The surface this binder covers on an AMP-binding protein from Pectobacterium is made up of an exposed strand edge, a neighboring patch of largely hydrophobic helices, and the loops around them. The binder lays a short strand along that edge and sets its third helix against the patch. Every structure and outcome here is a computational prediction, not a measurement.

Target sequence: VDFNATDTDLPHALIHTLFEQQVALTPDATAIVFEEQHITYDELNRRANRLAHHLLSLNVKPDDRVALCLERSPDMVVGLLGILKAGAAYVPLDPAYPAERLAYMLDDAAPVVLLTHSSRRDAFHHALPT

Starting binder: SKRSVRFNFPFPSSGEGAEFAEKLRRIMEEFHERLDRGEDPEEAFRRAMEQLRELRAEAEKNPELKQILAFVRAFMYLLAMMYGLPVDF

Modelled complex:
């Protein structure tokens, strides 16, 4: 918090709203670049919306925890935006950690859904843990 | 890997706000350069967020500048999430 802020800084709940506002203004502009991939605001938004709808179809409730175990990539951006759009809380898991550590972190966090790599380009494709 | 996800902001290149947008563009370019050089992500984020904070007074001059700054800050928070950093900058 800076020295003059009596209000909270930008909350998580506003991040996806500001993103959506920019999509409305410049849908065809490039939003992210990764390696040779260029993804527009509109495409990124569509992917994140599909993921959010999928999470809601799995009965994810506000403030439920959704774990994200993806390398830094466009899929990770889609995952984060989708989780935020669904109103859930994200739990980051580094895929470089040993499997035993990841299993421990999952047990400790007890997320209702896990998003991970086995799906290709679309984080909403991955099945959730039960 | 050392490959970074780069966010691109469609800043205006002319008209009202172009000078402010250029400052934002330079801040973001420096941020991405620091990450590309392998500098500590937390330090790069802290530096970028401080630079953005310094622009608050200029942004108060009109609603368009406030909106642009808010959007850049929102994406910085998203980047912090991607790097596992605290998001309460």
């Amino acid at each position: 918090v800076d020295f003059n802020a009596t209000d909270t800084d930008l909350p998580h709940a506003l991040i996806h709203t500001l993103f959506e506002q920019q999509v409305a203004l410049t849908p065809d502009a490039t939003a992210i670049v990764f390696e040779e991939q260029h993804i527009t605001y509109d495409e990124l938004n569509r992917r994140a919306n599909r993921l959010a709808h999928h999470l809601l179809s799995l009965n994810v409730k506000p403030d439920d925890r959704v774990a994200l175990c993806l390398e830094r990539s466009p899929d990770m951006v889609v995952g984060l935006l989708g989780i935020l759009k669904a109103g859930a809380a994200y739990v980051p898991l580094d895929p470089a950690y040993p499997a035993e550590r990841l299993a421990y972190m999952l047990d400790d966090a007890a997320p209702v859904v896990l998003l991970t790599h086995s799906s290709r380009r679309d984080a909403f494709h991955h099945a959730l843990p039960t | 890997s050392k490959r970074s996800v780069r966010f691109n902001f469609p800043f205006p290149s002319s008209g009202e706000g172009a000078e402010f947008a250029e400052k934002l563009r330079r801040i973001m370019e420096e941020f991405h350069e620091r990450l590309d050089r392998g500098e500590d992500p937390e330090e790069a984020f802290r530096r970028a967020m401080e630079q953005l904070r310094e622009l608050r007074a200029e942004a108060e001059k009109n609603p368009e500048l406030k909106q642009i700054l808010a959007f850049v800050r929102a994406f910085m928070y998203l980047l912090a999430m991607m790097y596992g950093l605290p998001v309460d900058f």

Each candidate makes replacements in the current lead, the best binder so far, and is compared with it. The starting binder is the first lead.

Asn8 to Leu with Arg56 to Gln: keep or toss, binding-wise? Asn8 hydrogen-bonds to the backbone of target Thr30, and Arg56 forms a salt bridge with target Asp9. Either, since predicted binding is about the same, and the lead stays. Leu8 trades that hydrogen bond for contact with target Val33 but retains its backbone bonds to target Ala31 and Tyr41. Gln56 has no steady partner, suggesting that its salt bridge is dispensable.

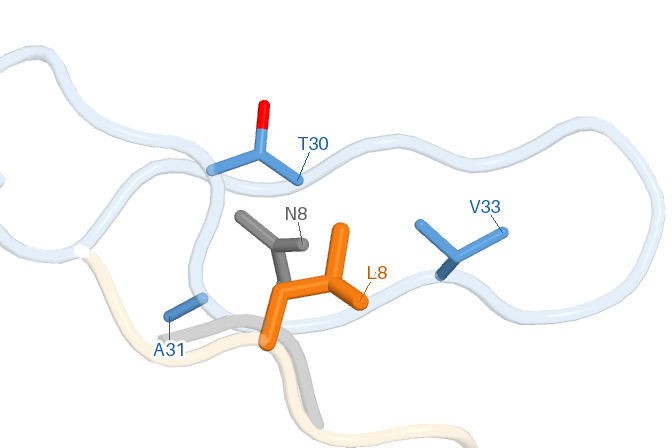
Asn8 to Leu beside target Thr30, Ala31 and Val33, with the old side chain gray, the new one orange and target residues blue. These views use one predicted model apiece and draw its polar contacts as dashes; only those that persist from model to model count as bonds in the text.

After Arg6 to Trp and Phe7 to Trp, is the binder predicted to bind more or less avidly? Arg6 pairs backbone to backbone with target Val33, while Phe7 rests on target Ile32 and Val77. Far less avidly, the prediction suggests. The pairing survives and Trp7 also reaches target Phe19, Ala31, Tyr41 and Leu44, but binder Met81 and Val87 lose contacts. The larger ring may crowd the interface, though losing Arg6 could matter too.

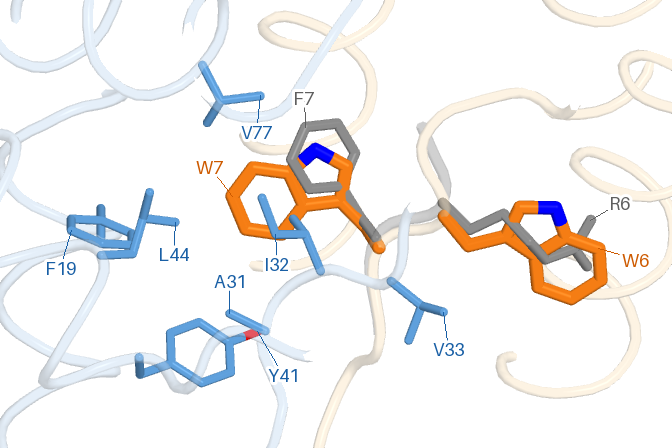
Phe7 to Trp and Arg6 to Trp near target Phe19, Ile32, Val33 and Val77.

Which way does binding move with Phe9 to Lys and Phe71 to Asn? Phe9 grazes target Tyr41, and Phe71 lies against target Leu18, Gln22 and Tyr41. Downward: predicted binding deteriorates. Lys9 gains a hydrogen bond to target Gln22, but Asn71 only skims the target helix. Exchanging both rings for polar side chains probably leaves hydrophobic surface less well covered.

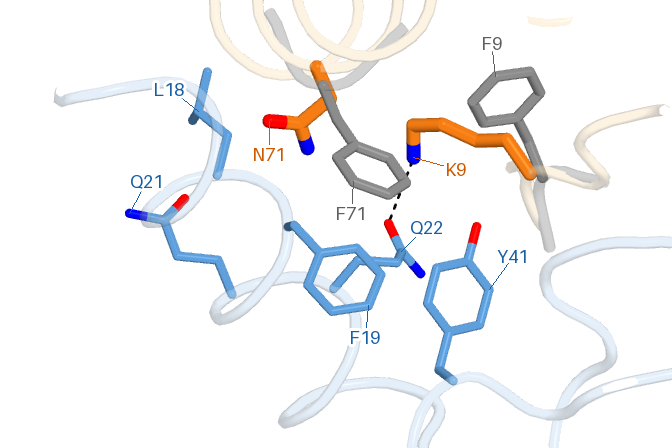
Phe71 to Asn and Phe9 to Lys near target Leu18, Gln22 and Tyr41.

Would Phe71 to Ile with Leu78 to Met disrupt binding? Phe71 covers target Leu18, Gln22 and Tyr41, and Leu78 meets target Leu80 and Leu81. No, modelled binding looks undisturbed, and the lead is unchanged. Ile71 makes only light contact, while flexible Met78 adds target Ile15, perhaps compensating. Both salt bridges to target Asp9 vanish without evident cost.

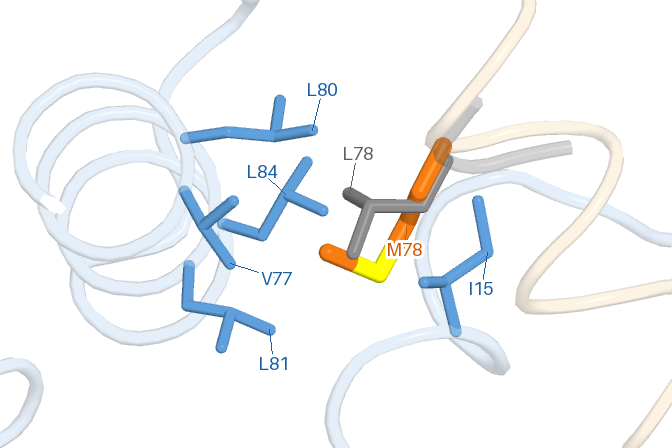
Leu78 to Met among target Ile15, Leu80 and Leu81.

Arg3 to Ala with Arg6 to Thr: keep or toss? Arg3 brushes target Phe34, and Arg6 pairs with target Val33. Toss; predicted binding worsens. Ala3 settles against target Phe34 and Thr6 preserves the pairing, while binder Met82 leaves target Leu80. The Asp9 bridges go too, but they seemed expendable before, so the contacts offer no clear explanation.

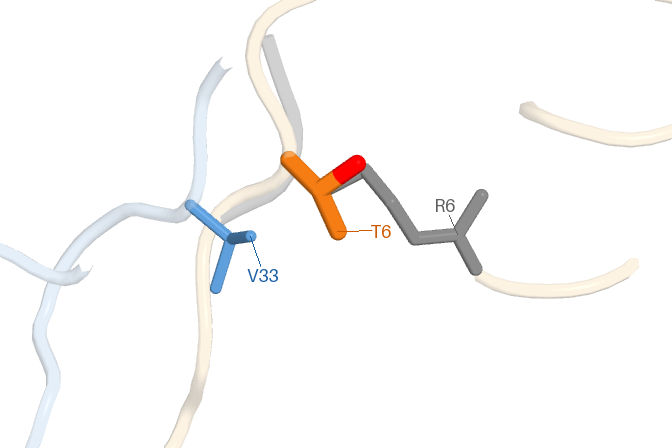
Arg6 to Thr opposite target Val33.

Is the binder expected to hold more or less avidly after Arg73 to Ile and Tyr77 to Lys? Arg73 forms a salt bridge with target Asp9, and Tyr77 leans on target Ile15. More avidly, according to the model, and this candidate becomes the current lead. Lys77 still meets Ile15, presumably through its hydrocarbon stem. Ile73 has no steady target contact and binder Arg56 also releases Asp9, so the contacts do not explain the gain.

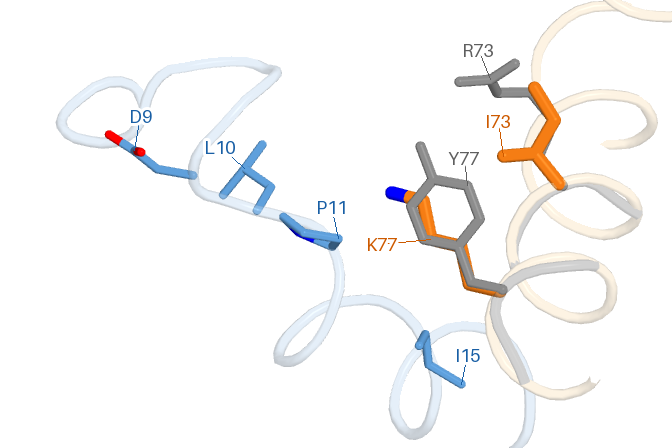
Tyr77 to Lys and Arg73 to Ile near target Asp9 and Ile15.

In what direction do Phe71 to Arg and Met82 to Leu take binding? Phe71 sits on target Leu18, Gln22 and Tyr41, while Met82 nestles among target Arg72, Met76, Val77 and Leu80. There is no predicted directional change, so neither is carried forward. Leu82 keeps the same neighbors. Arg71 lies along target Leu18, Gln21 and Gln22 and hydrogen-bonds to Gln22, so its long stem and polar tip plausibly stand in for the ring.

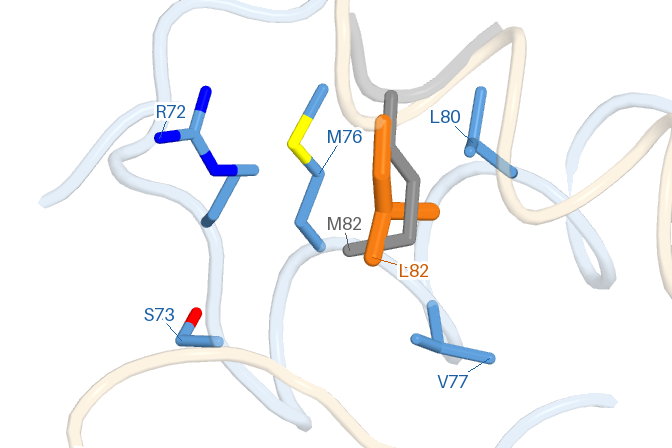
Met82 to Leu among target Arg72, Met76, Val77 and Leu80.

Would Asn8 to Glu with Met82 to Leu disrupt binding? Asn8 bonds to the backbone of target Thr30, and Met82 touches target Arg72, Met76, Val77 and Leu80. Yes, predicted binding is badly disrupted. Glu8 lies against target Thr30 and Val33 without that bond, and Leu82 now misses Arg72 and Val77. Since Leu82 was tolerated in the previous candidate, the trouble may lie in this particular combination.

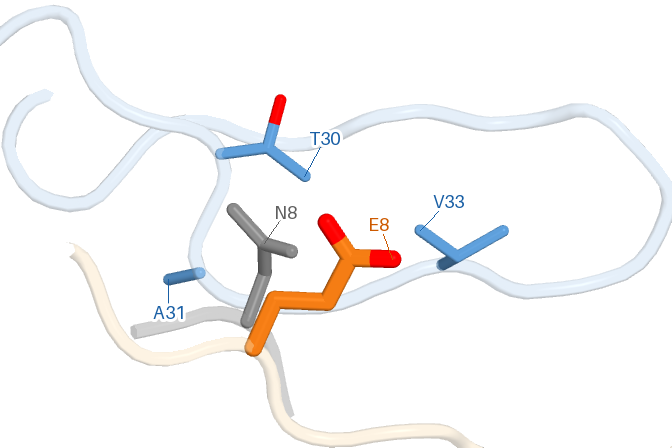
Asn8 to Glu beside target Thr30, Ala31 and Val33.

Arg6 to Phe with Met82 to Ile: keep or toss? Arg6 pairs with target Val33, and Met82 contacts target Arg72, Met76, Val77 and Leu80. Toss; modelled binding is much worse. The pairing persists, but Ile82 no longer reaches Val77. A shorter, branched side chain may fit this hollow poorly, although Arg6 has again been removed as well.

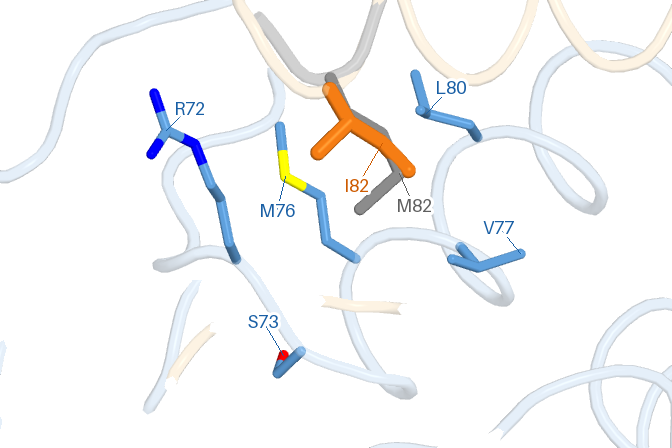
Met82 to Ile among target Arg72, Met76, Val77 and Leu80.

After Asn8 to Trp and Leu78 to Phe, is modelled binding more or less avid? Asn8 sits by target Thr30, and Leu78 by target Leu80 and Leu81. Much less avid, by prediction, and the binder shifts position. Trp8 spreads over target Thr30, Ile32 and Val33, while Phe78 leaves Leu81 for target Met76 and Tyr90. Binder Ala74, Phe75 and Met81 lose hydrophobic contacts, suggesting that the added bulk unseats the helix.

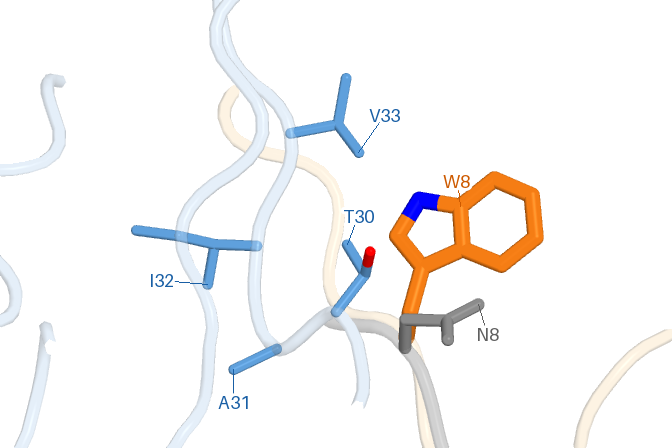
Asn8 to Trp beside target Thr30, Ala31, Ile32 and Val33.

Which way does binding go with Ala70 to Lys and Phe75 to Tyr? Ala70 just reaches target Leu18, and Phe75 rests against target Phe19 and Tyr41. Sharply downward in the prediction, with the binder displaced. Lys70 finds no steady partner, Tyr75 only grazes target Met76, Val77 and Leu80, and binder Lys2 ends up near the like-charged target Arg72. A hydroxyl may be unwelcome at the largely nonpolar site of position 75, though Lys70 could share the blame.

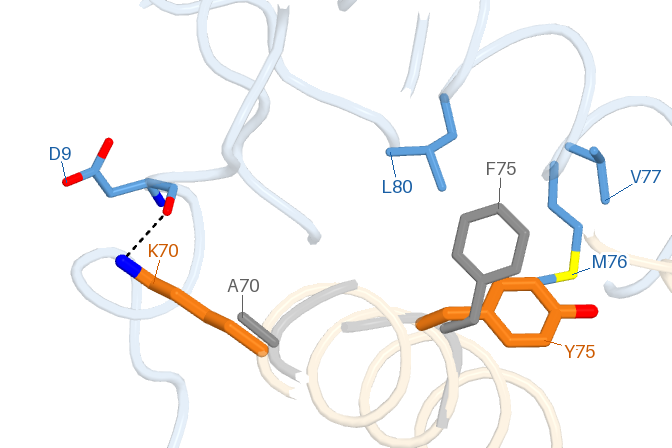
Phe75 to Tyr and Ala70 to Lys, with the old binder laid onto the new pose, and target Asp9, Met76, Val77 and Leu80.

Would Tyr83 to Ala with Leu85 to Met disrupt binding? Tyr83 lies against target Arg72, and Leu85 lightly touches target Tyr90. Yes, computed binding suffers greatly. Ala83 hardly reaches Arg72, Met85 has no steady contact, and binder Met81 loses target His12. An aromatic ring makes a good partner for arginine's flat tip, so its removal is a plausible cause.

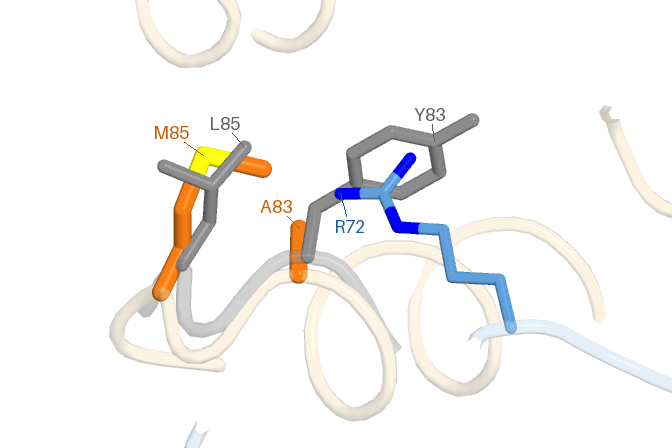
Tyr83 to Ala and Leu85 to Met, with target Arg72.

Arg6 to Leu with Pro10 to Gln: keep or toss? Arg6 pairs with target Val33, and Pro10 tucks among target Gln22, Thr26, Ala29 and Tyr41. Toss; predicted binding falls steeply. Leu6 maintains the pairing, but Gln10 retains only Ala29. Proline's compact, rigid ring probably suits this niche, though its role cannot be separated from that of Arg6.

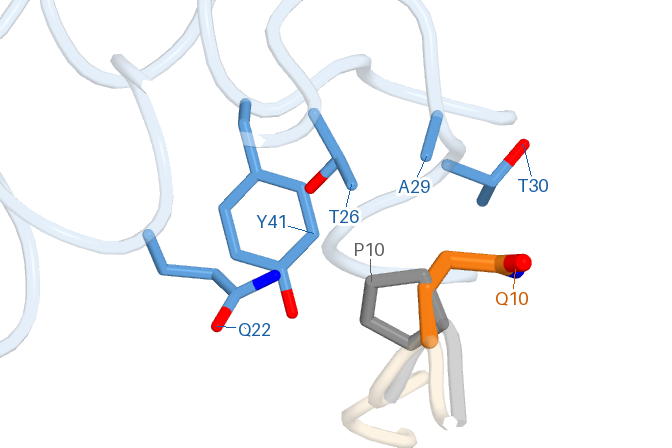
Pro10 to Gln near target Gln22, Thr26, Ala29 and Tyr41.

Is the binder expected to bind more or less avidly after Val5 to Thr and Arg6 to Leu? Val5 touches target Ile32, Phe34 and Ser73, next to the pairing of Arg6 with target Val33. Far less avidly, the model indicates. Leu6 adds side-chain contact with Val33, but Thr5 keeps only Ile32. Swapping a methyl for a hydroxyl may loosen this greasy corner, on top of any cost of losing Arg6.

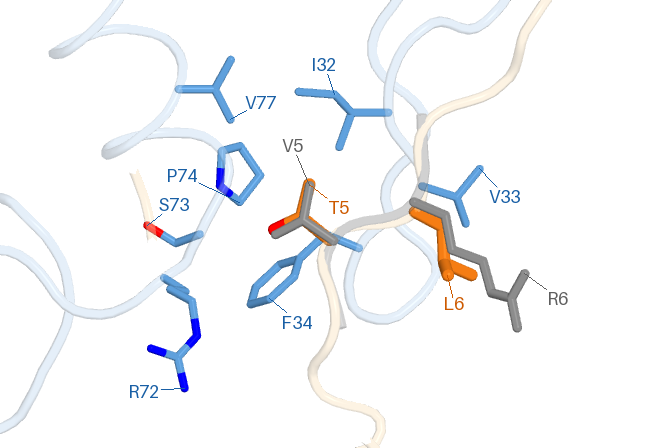
Val5 to Thr and Arg6 to Leu near target Ile32, Val33, Phe34 and Ser73.

In which direction does binding change with Phe7 to Met and Phe75 to Ile? Phe7 meets target Ile32 and Val77, and Phe75 meets target Phe19 and Tyr41. Upward: predicted binding improves, making this the current lead. Met7 keeps both partners, Ile75 only brushes Tyr41, and binder Asn8 lets go of target Thr30. No new contact explains the gain, but slimmer hydrophobic side chains may let strand and helix settle more comfortably.

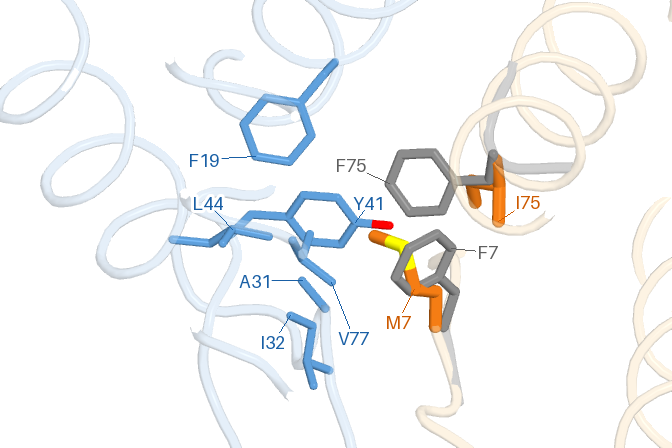
Phe7 to Met and Phe75 to Ile near target Phe19, Ile32, Tyr41 and Val77.

Would Asn8 to Glu with Phe71 to Arg disrupt binding? Asn8 now makes only its backbone bonds to target Ala31 and Tyr41, while Phe71 covers target Leu18, Gln22 and Tyr41. No, it enhances predicted binding, and both replacements enter the current lead. Glu8 adds contact with target Thr30 and Val33, and Arg71 runs along target Leu18, Gln21 and Gln22, hydrogen-bonding to Gln22. Neither featured in a gain when paired with Leu82, so the benefit seems to depend on context, perhaps on each other or on Met7 and Ile75.

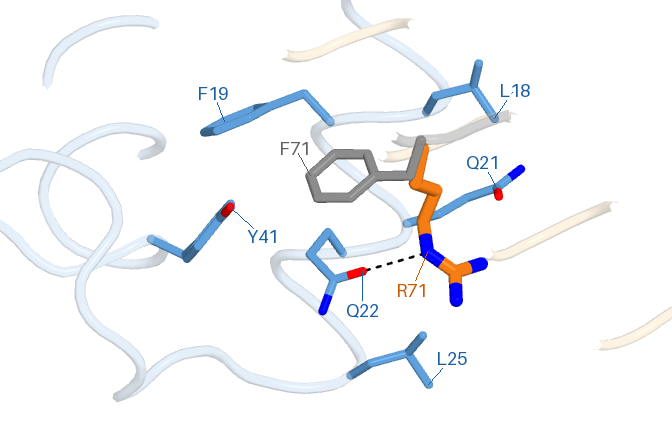
Phe71 to Arg near target Leu18, Gln21, Gln22 and Tyr41.

Arg71 to Phe with Ala74 to Arg: keep or toss? Arg71 hydrogen-bonds to target Gln22, and Ala74 sits against target Leu18. Toss; predicted binding is far worse. Phe71 regains target Tyr41 without the hydrogen bond, and Arg74 stretches across target Leu14, Ile15 and Leu18. Earlier leads accommodated Phe71, so suspicion falls mainly on the large, charged newcomer at a close hydrophobic contact.

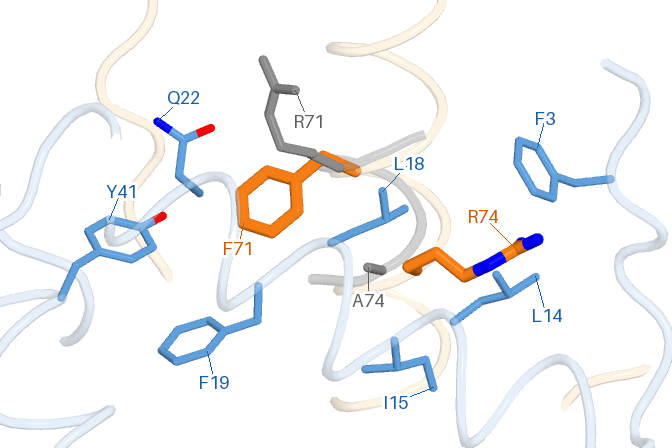
Arg71 to Phe and Ala74 to Arg near target Leu14, Ile15, Leu18 and Gln22.

After Ala74 to Trp and Met81 to Arg, is the target predicted to be held more or less avidly? Ala74 touches target Leu18, and Met81 lies among target Leu80, Leu84 and Tyr90. Much less avidly, in the model. Trp74 contacts target Ile15, Leu18 and Phe19 and bonds to the Ile15 backbone. Arg81 hydrogen-bonds to target His12 but abandons Leu84 and Tyr90, and binder Pro10 loses part of its niche. The new bonds probably cannot offset bulk and charge on the hydrophobic patch.

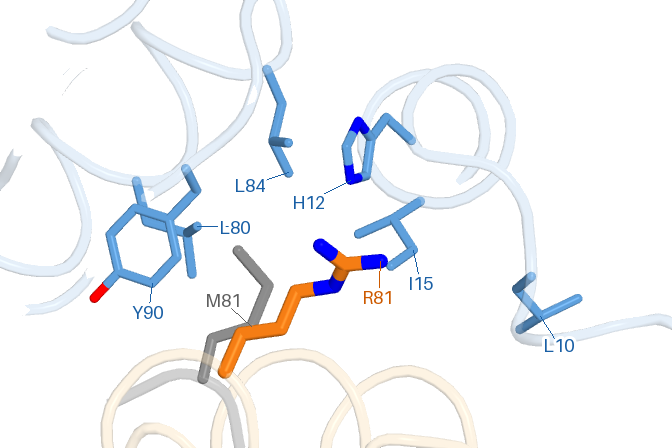
Met81 to Arg near target His12, Ile15, Leu80, Leu84 and Tyr90.

Which way does binding move with Arg6 to Leu and Val87 to Phe? Arg6 pairs with target Val33, and Val87 rests on target His12. Downward: predicted binding deteriorates markedly. Leu6 keeps the pairing, while Phe87 makes no steady contact. Losing His12 may matter, but every candidate lacking Arg6 has fared worse, hinting at a role that its backbone contact does not reveal.

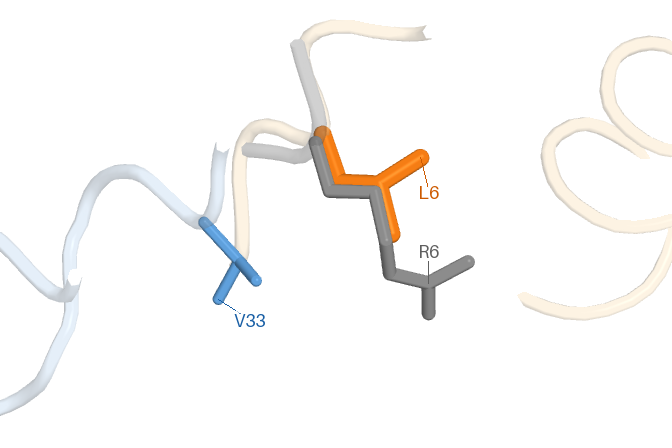
Arg6 to Leu opposite target Val33.

The best design overall carries Phe7 to Met, Asn8 to Glu, Phe71 to Arg, Arg73 to Ile, Phe75 to Ile and Tyr77 to Lys. It is predicted to bind far better than the starting binder, with a confidently modelled interface.

Final binder: SKRSVRMEFPFPSSGEGAEFAEKLRRIMEEFHERLDRGEDPEEAFRRAMEQLRELRAEAEKNPELKQILARVIAIMKLLAMMYGLPVDF

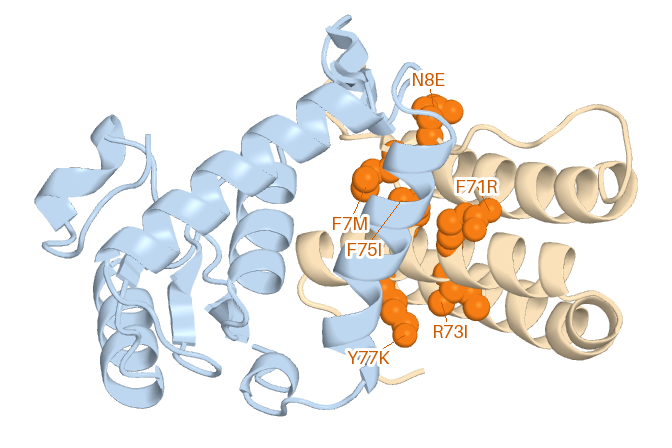
The whole final complex, with the target pale blue, the binder pale orange and side chains that differ from the start as orange spheres.

What does this target want from a binder? Because replacements came in pairs, individual preferences remain inferences. The predictions favor a strand whose backbone bonds to target Ala31, Val33 and Tyr41, with nonpolar Val5 by target Phe34, arginine at 6, flexible Met7 against target Ile32 and Val77, and compact Pro10 just beyond. Glu8 suits some contexts only.

On the binder's helix, they favor small Ala74 against target Leu18 and moderately sized hydrophobic side chains at 75, 78, 81 and 82, the last three covering the patch around target Leu80. At the margins, Arg71 offers a long stem and a hydrogen bond to target Gln22, Lys77 meets target Ile15, aromatic Tyr83 lies against target Arg72, and Val87 touches target His12. Salt bridges to target Asp9 appear unnecessary. The predictions argue against tryptophan in the strand, bulk at 74 or 78, and polar or charged groups at 5, 75 or 81, even where the new side chain touches more of the target.